Designing a nanobody against a DUF5655 protein

A tryptophan on a helix is the most distinctive residue of this site on the target, a DUF5655 domain-containing protein from Bacillaceae. Its broad ring shares the surface with leucines, phenylalanines and several charged side chains.

The target sequence is: MNEIFSQYRFKPTKETTKATEYEHIISRDIIYTQNTKGINIVLHPDTAESLRLVQKSGGPVHSTALSAYPKRLNGGKTPIHYGYSFKFQSEEELDQFLKWLDDLFCCR

The binder, a nanobody of 116 residues, starts as: EVQLVESGGGLVQPGRSLTLSCAASGFTTEDAAMGWYRQAPGKQRELVAAIVSGKPRIADSVKGRFTISRDNAKNSIYLQMNSLRPEDTALYYCAAWDVPIWKQYWGQGTQVTVSS

Co-folded model of the target and the binder:
């Protein structure tokens, strides 16, 4: 898991029981993997919006594990960190996505 | 079926300009994420410029010299390359990203050689 991320210049910076945080070493952008069934990535809301990925997401995810992300209300009174989730069907799809993301993070 | 066809490469002297074109078929460029990559001999392929959500992105190494644009009527994108340098010598590829299936499409490339 970490090897495919490091190939595209993401380093793990925080691991919890719910998620692993990765930081892009050049752009300093943060992404998460979720400790759920399958291959699941959570993107920063600003990243998802700027890449027009919000409508193609599996939906918003609210979790205290997304500690580098902004907070938003989720039905309660206290804002919770959130991002947008994306599920991949294979490691090949993940590889192509991370390659593309690495390119874009280095081309602002 | 998606197809990307590049043109406009060639041999030019340092300091000159070239415009690369990429004609797309099988999808509409207006809403696509598309871009230009280049690969020099012995080097990894790198993104040079992209249009994502109608907004251009330019690599720092060519910022101020290269621009990317789209012509919806011709279903094409362009890379305007000014003040060319020998280090810009590479095979230039047009690419498109298909977000619903997480797949990139590539053209065959057009060679740009900058030499005196």
């Amino acid at each position: 898991m970490n090897e495919i991320f490091s190939q595209y210049r993401f380093k793990p910076t925080k691991e919890t029981t719910k998620a692993t945080e990765y930081e892009h070493i050049i752009s300093r952008d943060i992404i998460y993997t979720q400790n759920t069934k399958g291959i699941n990535i959570v993107l920063h809301p600003d990243t998802a919006e700027s890449l027009r990925l919000v409508q193609k997401s599996g939906g918003p995810v609210h979790s205290t594990a997304l500690s580098a992300y902004p907070k938003r209300l989720n039905g309660g009174k206290t804002p919770i960190h959130y991002g947008y989730s994306f599920k991949f069907q294979s490691e090949e799809e993940l590889d192509q996505f991370l390659k593309w993301l690495d390119d874009l993070f280095c081309c602002r | 079926e998606v197809q990307l066809v590049e043109s406009g490469g060639g041999l030019v002297q340092p300091g000159r300009s070239l415009t690369l074109s990429c004609a797309a078929s099988g999808f509409t460029t207006e809403d696509a994420a598309m871009g230009w990559y280049r690969q020099a001999p012995g080097k990894q392929r790198e993104l040079v410029a992209a249009i994502v959500s109608g907004k251009p992105r330019i690599a720092d190494s060519v910022k101020g010299r290269f621009t990317i644009s789209r012509d919806n009527a011709k279903n094409s994108i362009y890379l305007q390359m000014n003040s060319l340098r020998p280090e810009d010598t590479a095979l230039y590829y047009c690419a498109a990203w298909d977000v619903p299936i997480w797949k990139q499409y590539w053209g065959q490339g057009t060679q740009v050689t900058v030499s005196s």

Numbering runs sequentially along each chain and follows no antibody scheme. All structures and outcomes here are computed predictions, plausible but not verified by measurement.

At the start, the binder's CDR3 loop sets W97 against the target's Q96, F97 and W100, and reaches the target's L53 with V99 and W102. CDR2 meets the target's L51, R52, L104 and C107, while the binder's framework residues Y37 and L47 lie against the target's D103.

In round 1, mutating R to I at position 57 in CDR2 and W to F at position 102 in CDR3 is predicted to weaken binding. Isoleucine still touches the target's C107 but cannot make arginine's hydrogen bond to the backbone of the target's L104. The smaller ring at 102 keeps the target's F88 and F97 but loses its L53, F86 and E93. Either loss could matter, and neither mutation is kept.

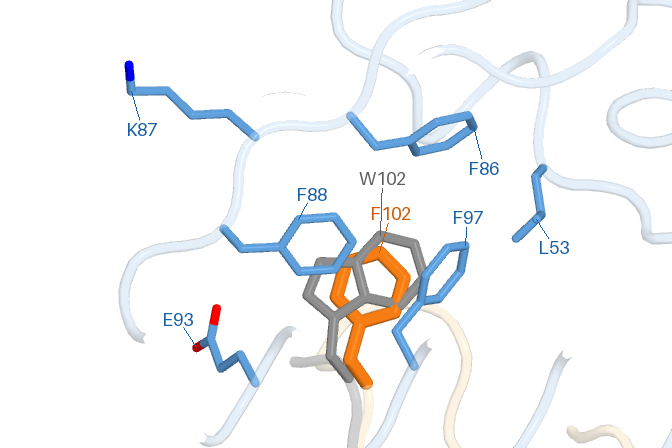
W to F at binder position 102, with the old side chain in gray, the new one in orange and target residues including L53, F86, F88 and F97 in blue. Dashes in these pictures mark polar contacts in a single prediction; some don't hold up in repeat predictions, and the text doesn't count them.

Round 2 makes A to F at position 50 and V to Q at position 52, both in CDR2: predicted binding is down against the baseline, the best design so far. Phenylalanine gains packing against the target's W100 and L104. Glutamine trades valine's contacts with the target's L51 and L104 for a hydrogen bond to the L51 backbone and contact with the target's R52. The binder's R57 also shifts its hydrogen bond from the target's L104 to its S50. The new contacts apparently do not repay those displaced.

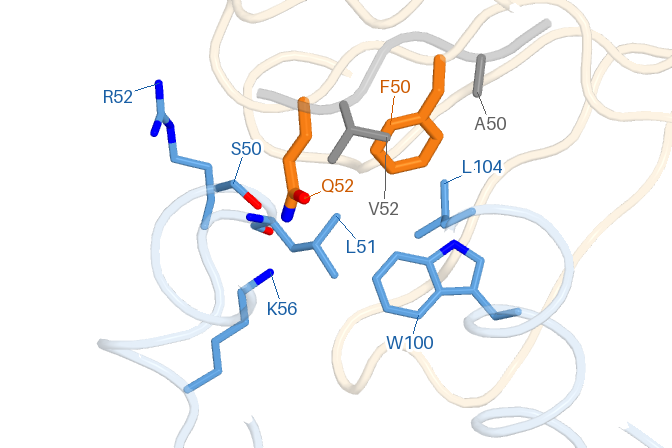
A to F at binder position 50 and V to Q at position 52, with the target's L51, R52, W100 and L104.

In round 3, V to Y at position 52 yields a binder expected to grip the target less firmly than the baseline. Tyrosine touches the target's L51 and L104 just as valine does, so the contacts do not explain the result. A long ring with a polar tip may simply fit these leucines less well.

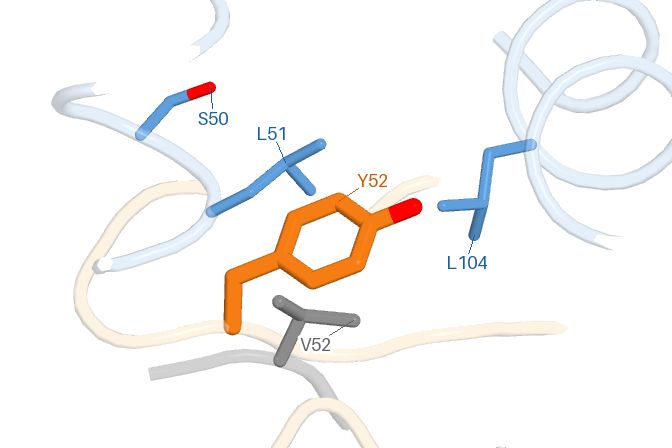
V to Y at binder position 52, with the target's S50, L51 and L104.

If the binder takes on R to V at position 57 and V to Y at position 99, as in round 4, its engagement is predicted to be impaired. Valine at 57 lacks the hydrogen bond to the target's L104. Tyrosine in CDR3 keeps the target's L53 and K56 and adds its W100, yet the pair falls short. The starting design remains the baseline.

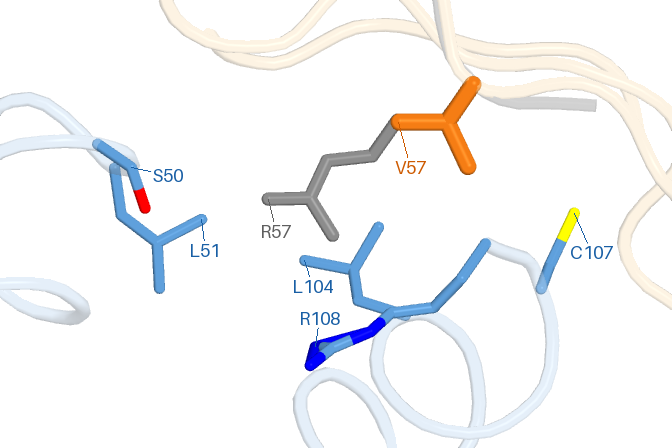
R to V at binder position 57, with the target's L104, C107 and R108.

In round 5, the CDR2 mutation R to I at position 57, now alone, weakens modelled binding. It removes a positive charge close to the target's R108, which might seem helpful, but also removes the hydrogen bond to the target's L104 backbone. Arginine's reach and hydrogen bonding seem to outweigh any repulsion. This mutation could also account for round 1, leaving the effect of phenylalanine at 102 unknown.

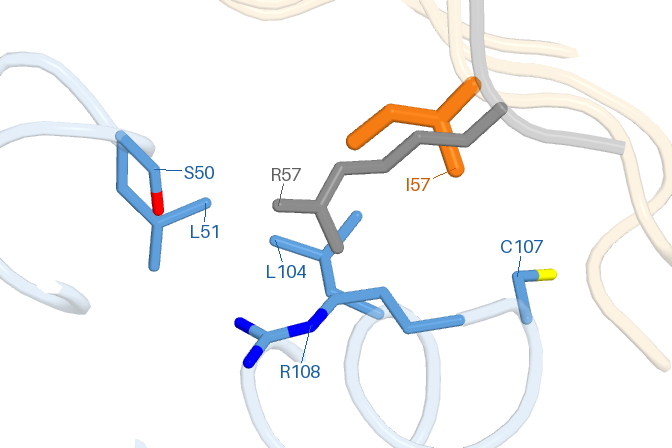
R to I at binder position 57, with the target's L104, C107 and R108.

Round 6 makes P to D at position 100 in CDR3: predicted binding is up against the baseline. Proline only grazes the target's K56, whereas aspartate forms a salt bridge with it. The gain may come from pairing the charges, from freeing the loop of proline's rigid ring, or from both. The mutation joins the baseline.

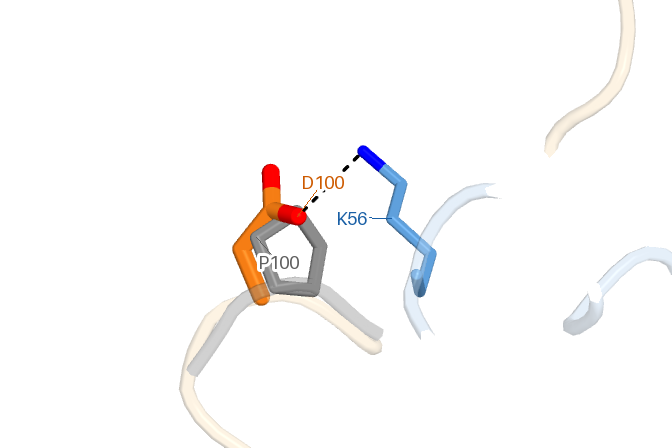
P to D at binder position 100, with the target's K56.

In round 7, S to D at position 53 with I to Y at position 58 yields a binder predicted to grip more firmly. In CDR2, serine's hydrogen bond to the target's R52 gives way to a salt bridge and packing. Position 58, previously at the edge of contact, now forms a hydrogen bond between its backbone and that of the target's R108, although the binder's V52 slips off the target's L104. Neither mutation can be credited alone, and both are carried forward.

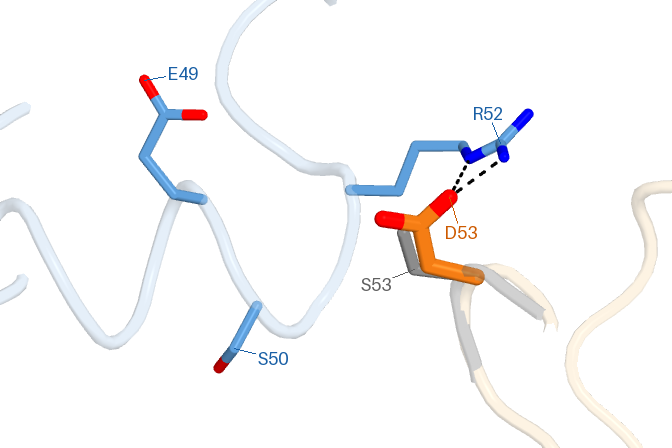
S to D at binder position 53, with the target's E49, S50 and R52.

If the binder takes on D to S at position 53 and R to H at position 57, as in round 8, its engagement is expected to be severely impaired. Serine hydrogen bonds to the target's S50 and R52 but gives up the salt bridge. In the baseline, the binder's R57 hydrogen bonds to the target's S50 and to the backbone of its L104 and C107; the shorter histidine merely rests against C107. The binder's Y58 loses its backbone bond too. These combined losses plausibly explain the size of the drop, and the baseline stands.

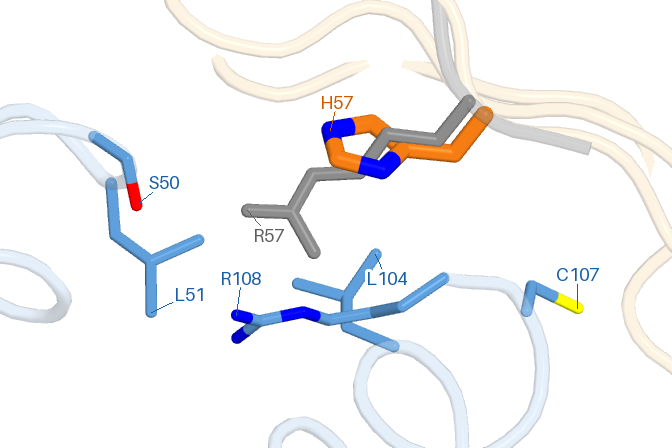
R to H at binder position 57, with the target's S50, L104, C107 and R108.

In round 9, mutating V to I at position 52 in CDR2 and W to F at position 97 in CDR3 strengthens predicted binding. Isoleucine, one carbon larger than valine, keeps the target's L51 and regains its L104. Phenylalanine holds the target's Q96 and W100 while letting go of the target's F97, and the binder's A33 now meets that same tryptophan. A better nonpolar fit is a reasonable inference, though the share of each mutation is unknown. Both enter the baseline.

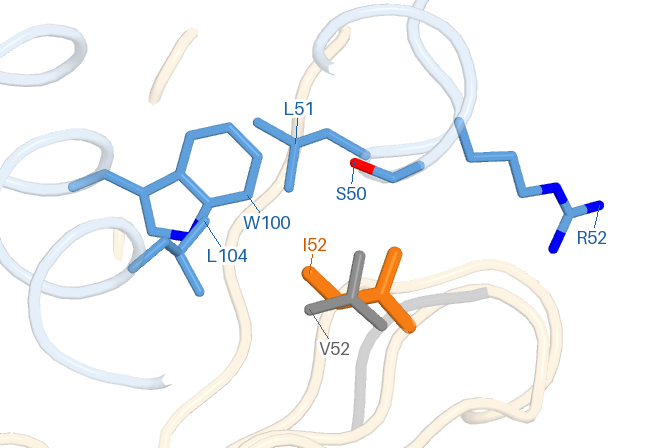
V to I at binder position 52, with the target's L51, R52, W100 and L104.

Round 10 makes Y to H at position 58 and A to G at position 59: computed binding is about level with the baseline. Histidine loses the backbone bond to the target's R108, and glycine, like alanine, hardly reaches the target's C107. That bond therefore looks dispensable. Neither mutation is adopted.

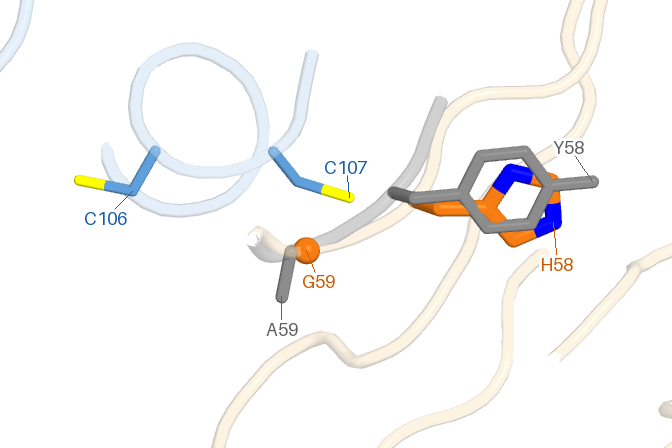
Y to H at binder position 58 and A to G at position 59, with the target's C106 and C107.

In round 11, F to S at position 97 yields a binder predicted to grip far less firmly. Serine still touches the target's W100 and even hydrogen bonds to it, but contact with the target's Q96 disappears. The binder's W102 also comes against the target's W100. A small polar group seems a poor substitute for the broad surface of a ring, even with a new hydrogen bond.

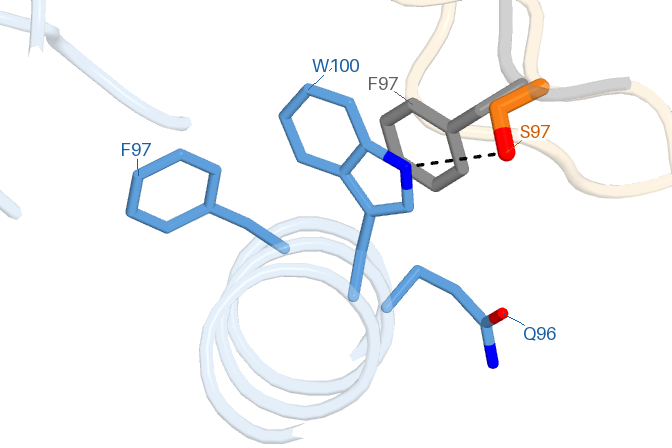
F to S at binder position 97, with the target's Q96, F97 and W100.

If the binder instead takes on F to T at position 97, in round 12, its engagement is expected to be impaired. Threonine likewise hydrogen bonds to the target's W100 and loses its Q96, while the binder's W102 leaves the target's F86. The penalty is smaller than serine's, perhaps because the extra methyl group restores some nonpolar surface. Phenylalanine stays.

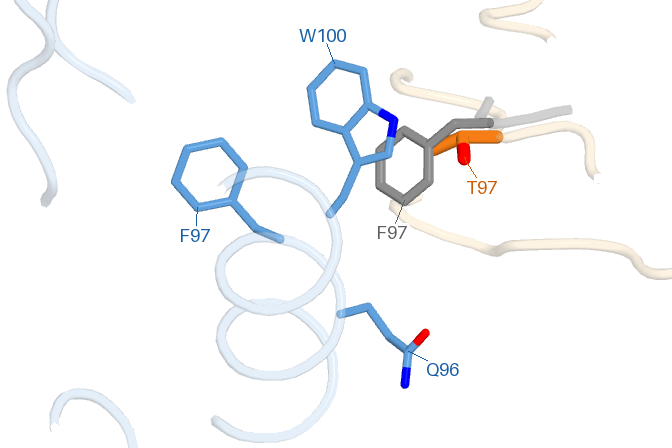
F to T at binder position 97, with the target's Q96, F97 and W100.

In round 13, mutating G to D at position 54 in CDR2 and D to S at position 100 in CDR3 leaves predicted binding much as it is. Position 54 makes no lasting contact with either residue, and serine at 100 loses the salt bridge to the target's K56. Unless the new aspartate compensates indirectly, this suggests that round 6 owes something to removing proline. The baseline is unchanged.

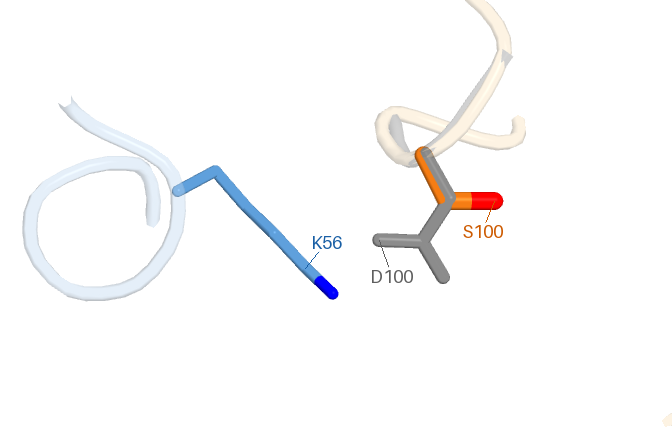
D to S at binder position 100, with the target's K56.

Round 14 makes D to E at position 53: modelled binding is essentially flat. In the current baseline, aspartate lies against the target's R52 without the earlier salt bridge. The longer glutamate forms that bridge, but the backbone of the binder's E30, in CDR1, loses its hydrogen bond to the same arginine. The changes may cancel, and aspartate is retained.

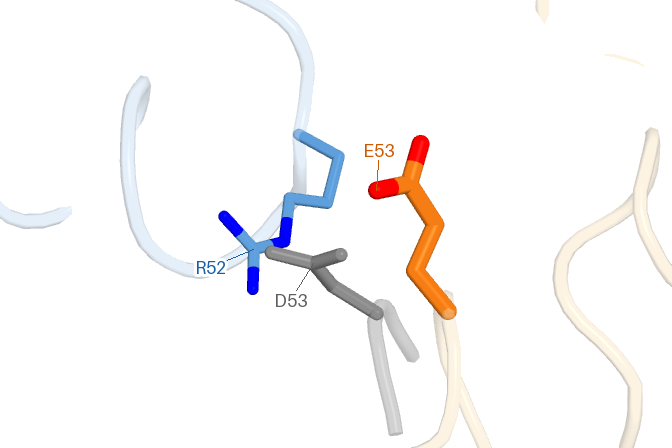
D to E at binder position 53, with the target's R52.

In round 15, A to M at position 59 yields a binder expected to grip about as firmly as the baseline. Both side chains only brush the target's C106 and C107, so the added length apparently finds nothing useful to cover. Alanine remains.

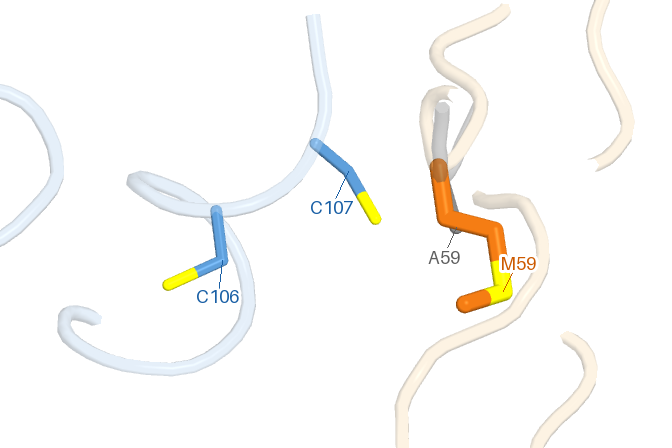
A to M at binder position 59, with the target's C106 and C107.

If the binder takes on D to T at position 53 and F to I at position 97, as in round 16, its engagement is predicted to be greatly impaired. Threonine stays against the target's R52 but offers no opposite charge. Isoleucine keeps the target's W100 and loses its Q96. Nearby, the binder's V99 parts from the target's W100, and the binder's W102 from the target's F86. Nonpolar character alone may not be enough at 97, although the mutation at 53 could share the blame. Both are discarded.

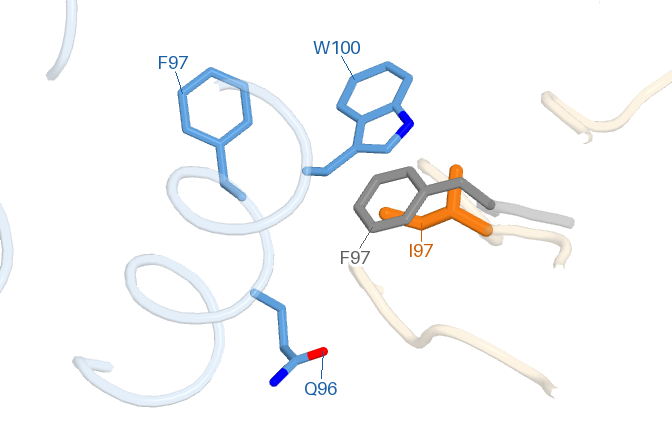
F to I at binder position 97, with the target's Q96, F97 and W100.

In round 17, the CDR3 mutation D to E at position 100 leaves computed binding about the same. Glutamate preserves the salt bridge with the target's K56 and adds a hydrogen bond to it from the binder's backbone, with no evident benefit. Aspartate is kept.

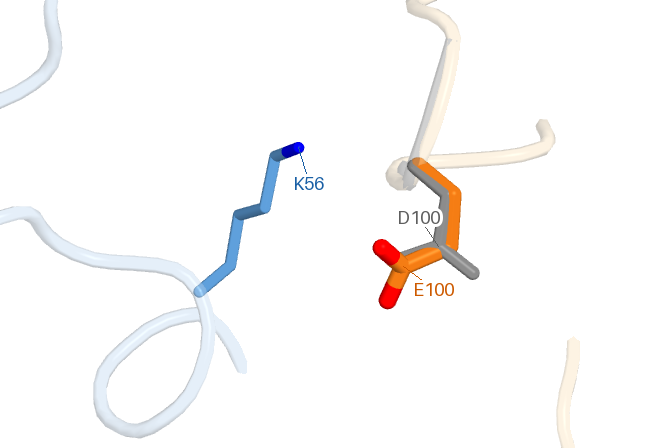
D to E at binder position 100, with the target's K56.

The best design overall is the one from round 9, predicted to bind far better than the start and modelled with a confident interface. It carries V to I at position 52, S to D at position 53, I to Y at position 58, W to F at position 97 and P to D at position 100.

Its sequence is: EVQLVESGGGLVQPGRSLTLSCAASGFTTEDAAMGWYRQAPGKQRELVAAIIDGKPRYADSVKGRFTISRDNAKNSIYLQMNSLRPEDTALYYCAAFDVDIWKQYWGQGTQVTVSS

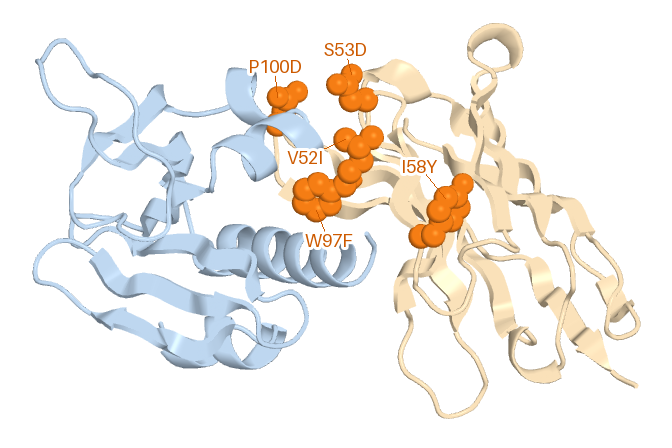
The whole final complex, with the target in pale blue, the binder in pale orange and the side chains that differ from the start as orange spheres.

For this target, the predictions favor a nonpolar core with a polar rim. The core has an aromatic ring at binder position 97 against the target's Q96 and W100, and a branched aliphatic residue at 52 against the target's L51 and L104; phenylalanine with isoleucine is the best pairing tried. The binder's W102 covers the target's L53, F86, F88 and F97, though it is never mutated alone. At the rim, the predictions favor arginine at 57 to reach the target's backbone, and probably an acidic residue at 53 facing the target's R52.

Binder position 100, beside the target's K56, accepts either acidic residue and perhaps serine, while 54, 58 and 59 appear tolerant. The predictions argue against shortening the binder's R57, placing a small polar residue at 97, putting tyrosine at 52 or leaving proline at 100.